Q: What is the target, and where does the binder sit?

A: It is a DUF2442 domain-containing protein from Pseudomonadota. The binder, an antibody Fv, covers a site formed by helices, strands and adjoining loops. All structures and binding outcomes here are computed predictions, not measurements.

Q: The target sequence is: MTISATEVRFDPDTMWVHLADGRILGVPLAWFPRLNTAGPEDLAQVQITPYGLHWDTLDEDISVPALLAEVPKLAAE

The starting design is: VH: QVQLVQSGAEVKKPGSSVKVSCKASGYIFDDYSISWVRQAPGQGLEWIGGIYPEYGKTNYNAKFQGRVTITVDKSTTTAYMELSSLRSEDTAVYFCARPFPGVNVYVMTVWGQGTTVTVSS VL: DIQMTQSPSSLSASVGDRVTITCKASQSIISHLAWYQQKPGKAPKFLIYAASLLGSGVPDRFSGSGSGTDFTLTISSLQPEDFATYFCQQYLITPVTFGQGTKLEIK

The two are predicted to dock like this:
């Protein structure tokens, strides 16, 4: 079973993804051009699905399993 | 562990088509886009287009629109790039690459080994 | 399309030197810039994303900086394995575009 997000919060440069197992991922918005150029209102329209994060107005989809696979590699060094 | 393995070199005549394959392994195929980038001899890199497997959504560089088709076969975790109406200027090494996650993110973090396509009379 | 222009086109340096390569975008790309290293006959190797964030396994002698239109890649102490061609790439807007490359040669 893949881990899903339960809540997403935004700082000016970071998206904080809360996971069902209690972990919190700090994801730089600069990784995602569509998120990094969006205003706060559009960012807040995120839809949390069983597998990912979706923004209708930004035409962006991000897999939470893929984030989990990529973020530790980058953060670890 | 994450790997993109491409089909072998091709020699083609002008006017024909070429279809290059890119077999992906070591990750969840549907979670990442696949992009195609080419490099003519002694030249820089040129983005051709990409596909997001889960939705089948394609995005093409307008330069290639009408001549290129990018597809996937999810059952074999393989992406394909077909370029038609070949000219000598299409002689290049063709790379597939897996970008960072996201539908519209094109930072190429993993690359295939390249496929040389030579177009000559 | 966003044009990416690198300077210089080539340069010669010795092991141990500090090297700086620049990349200029024809319009602001904010910080959506990547750097790649390519050796002859090989696929490009990813180095840096978001102008300054190192990829996994990339030596810390590599660094990137800049925002807007002007960016730099710096190698603080050149090693023999660093002789290669370096490309910048914007990824803000499709089609994503690459600089023409900077060839770094041993002096």
């Amino acid at each position: 079973m893949t881990i899903s997000a339960t809540e997403v919060r935004f700082d000016p440069d970071t998206m904080w993804v809360h996971l069902a197992d209690g972990r919190i991922l700090g994801v730089p918005l600069a990784w995602f051009p569509r998120l990094n150029t969006a205003g706060p209102e559009d960012l807040a329209q995120v839809q949390i699905t069983p597998y990912g994060l979706h923004w209708d107005t930004l035409d962006e989809d991000i897999s939470v399993p893929a984030l989990l696979a990529e973020v530790p590699k980058l953060a670890a060094e | 562990q994450v790997q993109l393995v491409q089909s072998g070199a091709e020699v083609k005549k002008p006017g024909s088509s070429v279809k290059v394959s890119c077999k992906a392994s070591g990750y969840i195929f549907d979670d990442y886009s696949i992009s195609w980038v080419r490099q003519a001899p002694g030249q820089g890199l040129e983005w051709i287009g990409g596909i997001y497997p889960e939705y089948g959504k394609t995005n093409y560089n307008a330069k290639f629109q009408g001549r290129v088709t990018i597809t996937v076969d999810k059952s074999t975790t393989t992406a394909y790039m077909e370029l038609s109406s070949l000219r000598s200027e299409d002689t290049a090494v063709y790379f597939c690459a897996r970008p960072f996650p996201g539908v519209n993110v094109y930072v190429m973090t993993v690359w295939g080994q390249g496929t040389t396509v030579t177009v000559s009379s | 399309d966003i044009q990416m222009t690198q300077s210089p086109s080539s340069l010669s340096a010795s092991v141990g030197d500090r090297v700086t390569i620049t990349c200029k975008a024809s319009q602001s790309i904010i910080s959506h810039l990547a750097w790649y290293q390519q050796k002859p006959g090989k696929a490009p190797k990813f180095l840096i994303y978001a102008a300054s964030l190192l990829g996994s396994g990339v030596p810390d002698r590599f660094s990137g900086s800049g925002s807007g239109t002007d960016f730099t890649l710096t190698i603080s102490s050149l090693q023999p394995e660093d002789f290669a061609t370096y490309f910048c790439q914007q990824y803000l807007i499709t089609p994503v575009t690459f600089g023409q490359g900077t060839k770094l040669e041993i002096k």

Numbering runs sequentially along each chain, and binder residues carry a VH or VL label. Is predicted binding better after changing VH glycine 102 to glutamate, VH valine 105 to glutamate and VL histidine 32 to asparagine?

A: No, it is far worse, so the start remains the incumbent, the best design so far. There, VH Gly102 grazes target Glu60 and Asp61, VH Val105 rests on target Phe32, and VL His32 hydrogen-bonds to target Asn36 and the Ala30 backbone. The candidate cannot be placed reliably. Repulsion between acids is plausible, but the changes cannot be separated.

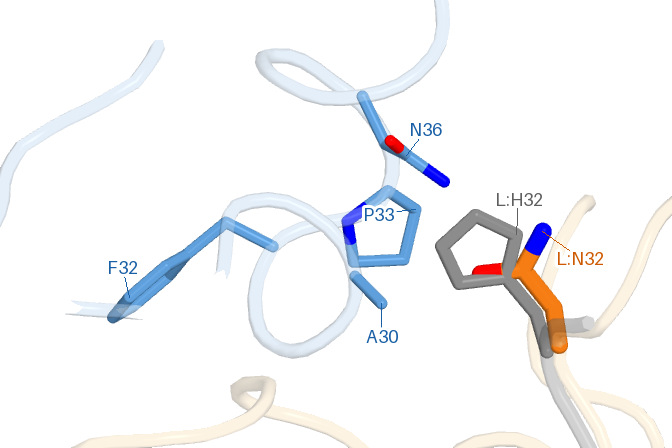
VL histidine 32 to asparagine, overlaid on the earlier pose, with the old side chain gray, the new orange, and target Ala30, Pro33 and Asn36 blue. Each close-up shows one of several predicted models, with close polar atoms joined by dashes; the text follows the consensus of the predictions, so the two can differ.

Q: How would you classify the effect of VH phenylalanine 100 to leucine?

A: Predicted binding is greatly decreased. In the incumbent, this CDR-H3 ring lies against target Trp31, Phe32, Glu70 and Leu74. Leucine yields no dependable pose, suggesting that a smaller hydrophobic group cannot replace the broad aromatic face.

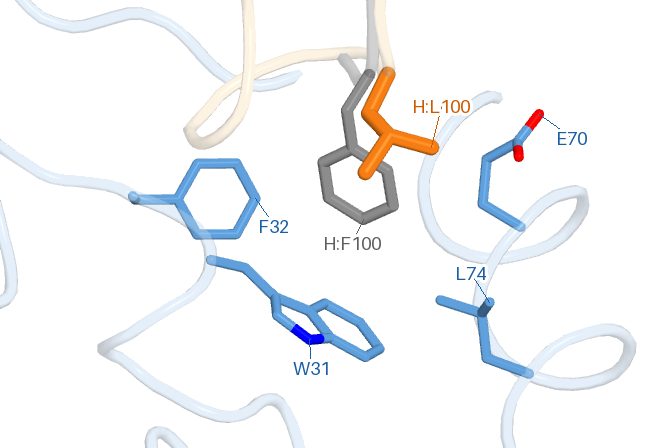
VH phenylalanine 100 to leucine, overlaid on the earlier pose beside target Trp31, Phe32, Glu70 and Leu74.

Q: What is your verdict on VH asparagine 104 to histidine?

A: Unfavourable; modelled binding drops sharply. VH Asn104 leans on target Arg34 and hydrogen-bonds to the target's Asp59 backbone. With histidine the placement is uncertain, perhaps because a ring cannot fit where the compact amide does.

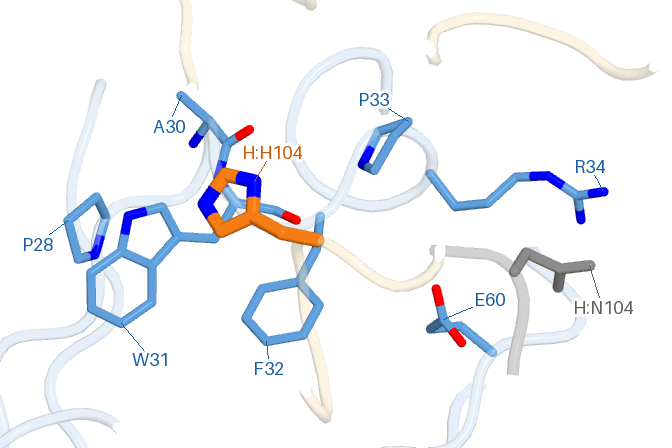
VH asparagine 104 to histidine, overlaid on the earlier pose, with target Phe32, Arg34 and Glu60.

Q: What would you expect from VH aspartate 31 to valine with VH asparagine 104 to lysine?

A: Much weaker predicted binding, without a trustworthy pose. VH Asp31, in CDR-H1, hydrogen-bonds to target Ser63, which valine's side chain cannot do. Lysine would bring positive charge near target Arg34. Either could be responsible.

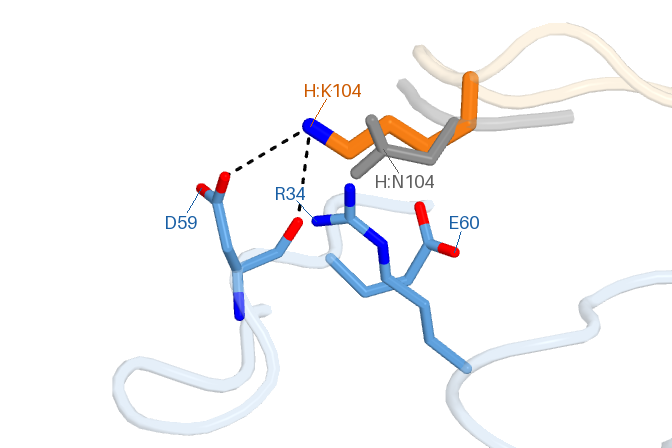
VH asparagine 104 to lysine, with target Arg34, Asp59 and Glu60.

Q: Should affinity increase with VH proline 101 to tyrosine, VH valine 103 to leucine and VL leucine 92 to isoleucine?

A: No; a large decrease is expected. VH Pro101 fits against target Ala66 and Glu70, VH Val103 lies along target Asp61, and VL Leu92 only brushes target Pro33 and Thr37. No clear pose emerges. The larger CDR-H3 residues may crowd the interface, though no change is isolated.

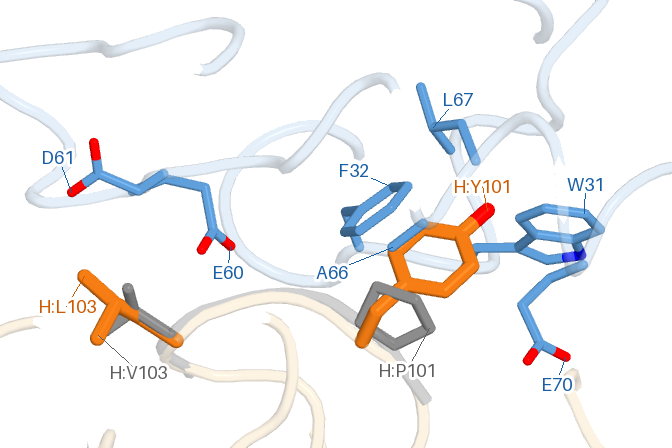
VH proline 101 to tyrosine and valine 103 to leucine, with target Asp61, Ala66 and Glu70.

Q: Should I prioritize VH valine 107 to isoleucine?

A: Yes; predicted binding rises, and this becomes the incumbent. Valine at this CDR-H3 position has no consistent target contact, whereas isoleucine reaches target Trp31. Covering more of that ring with an extra carbon apparently outweighs the loss of VL His32's packing against target Ala30.

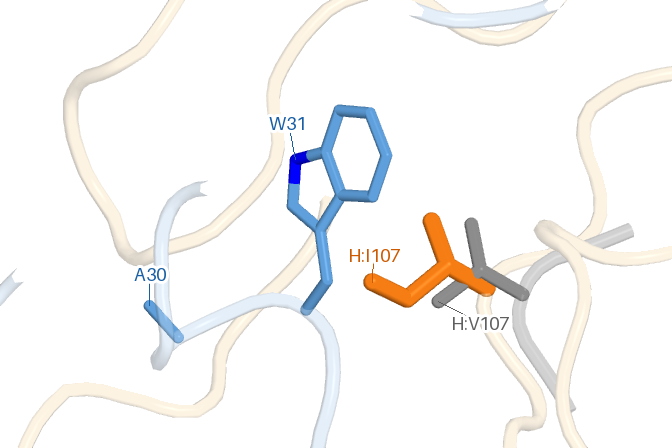
VH valine 107 to isoleucine, with target Ala30 and Trp31.

Q: Is binding better after VH tyrosine 32 to phenylalanine, VH valine 103 to alanine and VH asparagine 104 to serine?

A: No, it is predicted to be worse. VH Phe32 keeps the packing but lacks the hydroxyl that bonds to target Glu70. VH Ala103 retains its backbone bonds but stops packing against target Asp61. VH Ser104 gains hydrogen bonds to target Arg34 and Glu60 while losing that to the Asp59 backbone. Together, the losses seem to dominate.

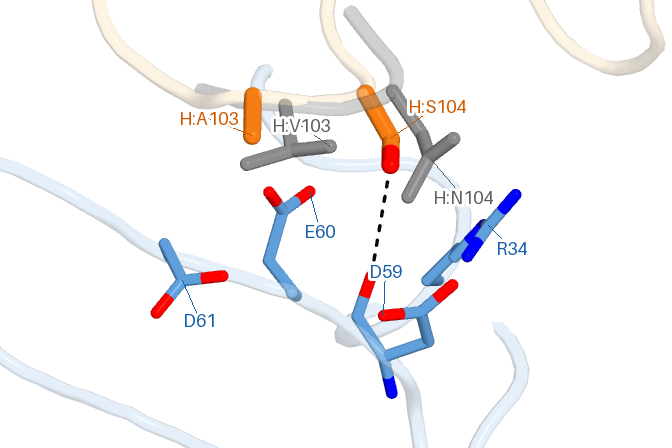
VH asparagine 104 to serine and valine 103 to alanine, with target Arg34, Asp59, Glu60 and Asp61.

Q: Is binding increased, decreased or unchanged by VH aspartate 31 to tyrosine plus VH asparagine 104 to valine?

A: Heavily decreased in the prediction, which offers no reliable complex. The incumbent's small polar side chains bond to target Ser63 and the Asp59 backbone. Tyrosine adds bulk and valine removes the amide, so either might disrupt that arrangement.

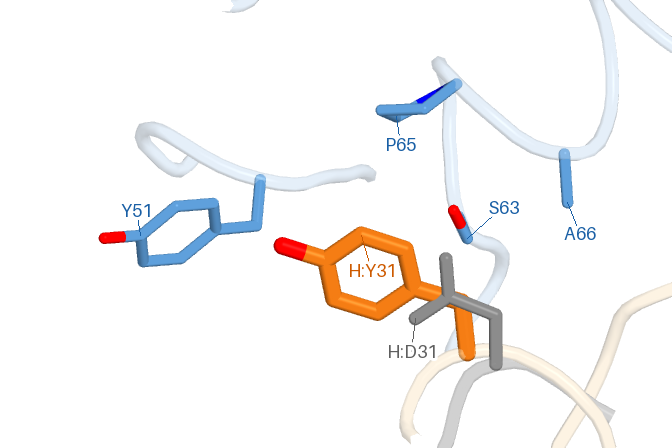
VH aspartate 31 to tyrosine, with target Tyr51, Ser63, Pro65 and Ala66.

Q: How do you judge VH tyrosine 55 to lysine, VH threonine 109 to leucine and VL leucine 53 to tyrosine?

A: Neutral; computed binding is about flat, and the incumbent stays. VH Tyr55 packs and hydrogen-bonds with target Asp61, while the lysine finds no lasting partner here. VH Leu109 just skims target Glu70, where threonine has no regular contact. Neither residue at VL position 53 steadily engages the target.

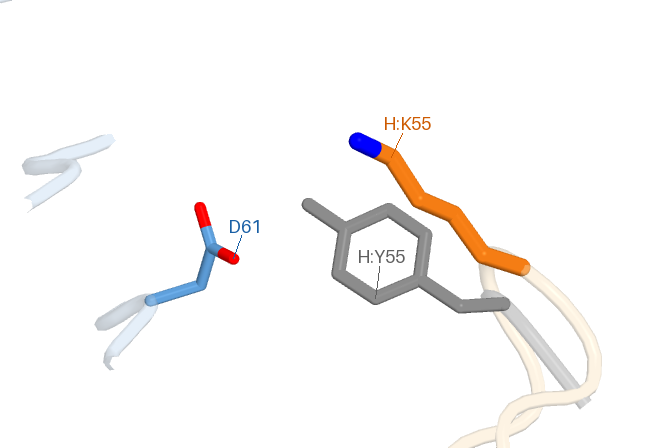
VH tyrosine 55 to lysine, with target Asp61.

Q: What would VH phenylalanine 100 to lysine and VH isoleucine 107 to glutamine do?

A: They are expected to weaken binding severely. Both incumbent residues press against target Trp31, and the candidate has no convincing pose. Charged or polar replacements probably make poor partners for that ring.

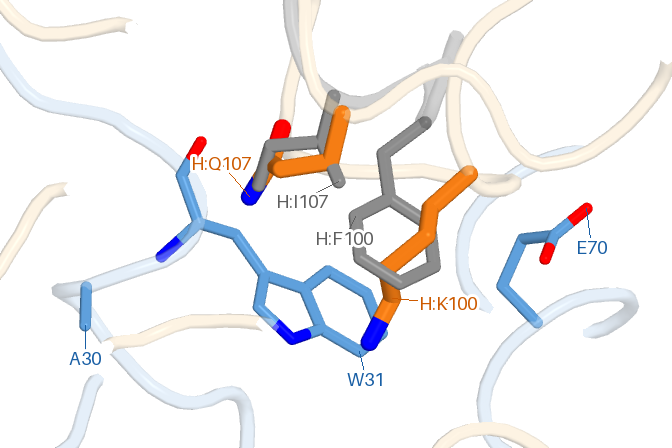
VH phenylalanine 100 to lysine and isoleucine 107 to glutamine, overlaid on the earlier pose beside target Ala30, Trp31 and Glu70.

Q: Is affinity expected to increase with just VH tyrosine 55 to lysine and VL leucine 53 to tyrosine?

A: Yes, an increase is expected, and both join the incumbent. In CDR-H2, VH Lys55 replaces tyrosine's contacts with a salt bridge to target Asp61. In CDR-L2, VL Tyr53 reaches target Pro28, which leucine does not. Neither contact appears in the earlier candidate that also carries VH Leu109, and the contacts do not explain why.

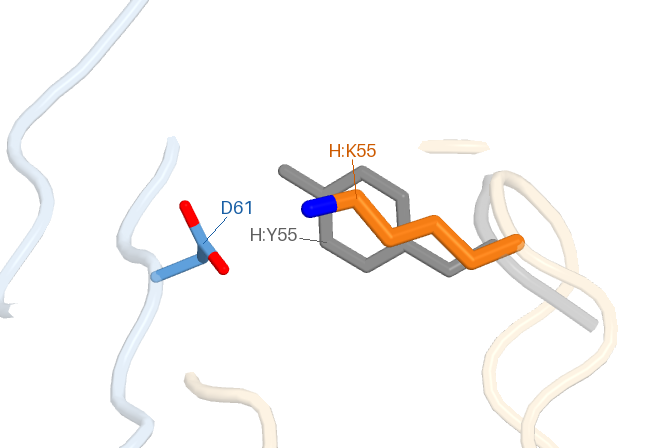
VH tyrosine 55 to lysine, beside target Asp61.

Q: Does VH glutamate 54 to aspartate with VL tyrosine 91 to valine deserve priority?

A: No; predicted binding falls steeply, leaving the pose unresolved. VH Glu54 has no stable target contact, but VL Tyr91, in CDR-L3, bonds to the target's Ala30 backbone and rests on Pro33. Losing the tyrosine is the likelier cause, though it is not isolated.

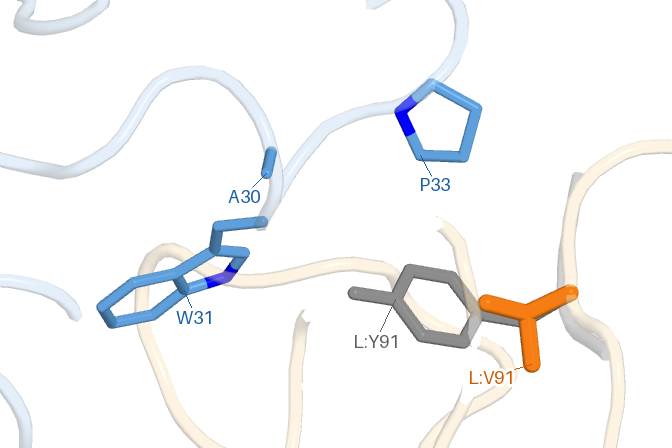
VL tyrosine 91 to valine, overlaid on the earlier pose beside target Ala30, Trp31 and Pro33.

Q: Is binding better after VH valine 103 to phenylalanine, or not?

A: It is predicted to be far worse. The backbone bonds to target Glu60 and Asp61 persist, packing shifts from Asp61 to Asp59, and VH Lys57 gains a salt bridge to target Asp61. These contacts do not explain so large a drop; the ring may be too bulky.

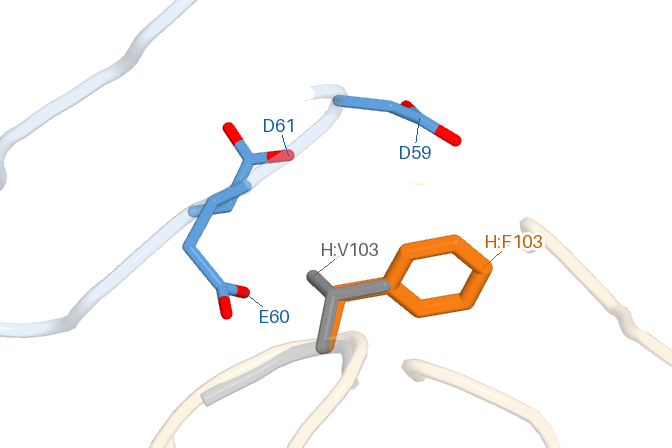
VH valine 103 to phenylalanine, with target Asp59, Glu60 and Asp61.

Q: How would you classify VL tyrosine 53 to histidine?

A: Modelled binding is decreased, so tyrosine stays. Histidine loses the contact with target Pro28, suggesting that the larger, less polar ring contributes by lying against that proline.

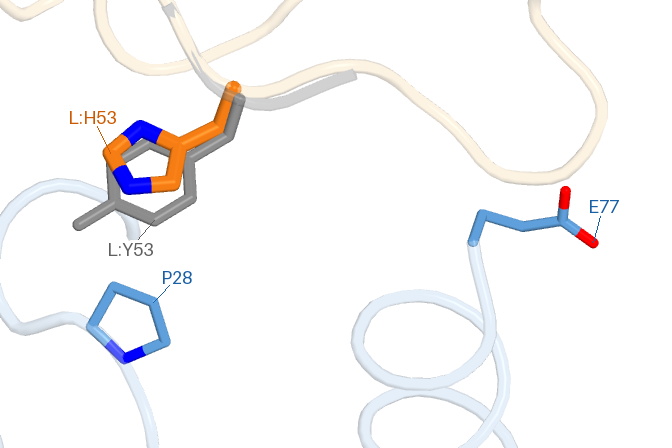
VL tyrosine 53 to histidine, with target Pro28 and Glu77.

Q: What verdict would you give VH glutamate 54 to proline, VH valine 103 to serine and VH threonine 109 to leucine?

A: Favourable; predicted binding goes up, making this the incumbent. VH Ser103 keeps valine's contacts and adds hydrogen bonds to target Glu60 and the Asp61 backbone, while VH Tyr52 now meets target Asp61. VH position 54 has no steady contact before or after, and VH Leu109 only grazes target Glu70. The small hydroxyl plausibly suits this acidic strand, but the credit belongs to the combination.

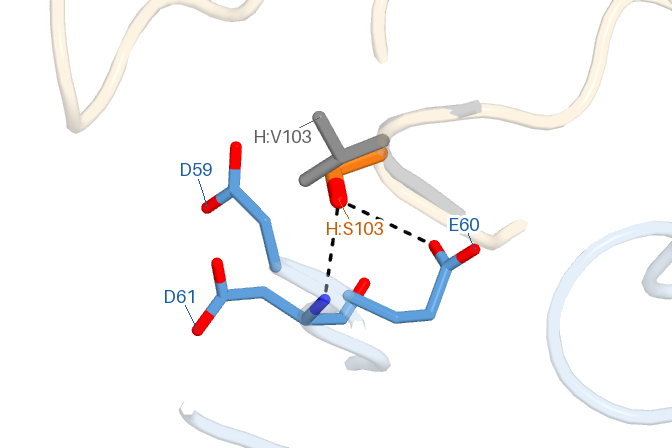
VH valine 103 to serine, with target Asp59, Glu60 and Asp61.

Q: Which candidate ranks best overall?

A: That one, with far better predicted binding than the start. It carries VH Pro54, Lys55, Ser103, Ile107 and Leu109, plus VL Tyr53.

Its sequence is: VH: QVQLVQSGAEVKKPGSSVKVSCKASGYIFDDYSISWVRQAPGQGLEWIGGIYPPKGKTNYNAKFQGRVTITVDKSTTTAYMELSSLRSEDTAVYFCARPFPGSNVYIMLVWGQGTTVTVSS VL: DIQMTQSPSSLSASVGDRVTITCKASQSIISHLAWYQQKPGKAPKFLIYAASYLGSGVPDRFSGSGSGTDFTLTISSLQPEDFATYFCQQYLITPVTFGQGTKLEIK

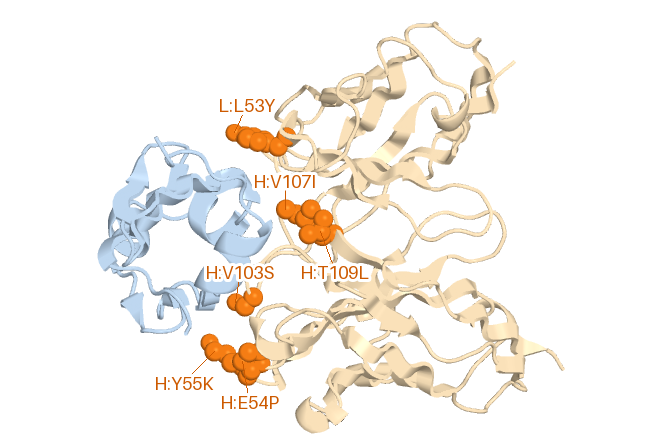
The whole final complex, with the target pale blue, the binder pale orange and side chains that differ from the start as orange spheres.

Q: What does this target want from a binder?

A: Around target Trp31 and Phe32, the predictions favour hydrophobic cover from VH Phe100, Pro101 and Val105 and VL Tyr49. They also favour VH Ile107, although its Trp31 contact is not evident in the final complex. Nearby, VL Tyr53 suits target Pro28, while VL His32 and Tyr91 combine rings with hydrogen bonds around target Ala30, Pro33 and Asn36.

Along the target's acidic strand, Asp59 to Asp61, they favour positive VH Lys55 and Lys57 and compact, polar VH Ser103 and Asn104. Target Glu70 pairs with VH Arg98 and Tyr32, and target Tyr51 and Ser63 with VH Asp31.

They argue against leucine at VH 100, rings at VH 103 or 104, and histidine at VL 53. Less certainly, because the changes come in groups, they disfavour new acids at VH 102 and 105, polar replacements facing target Trp31, and losing VL Tyr91.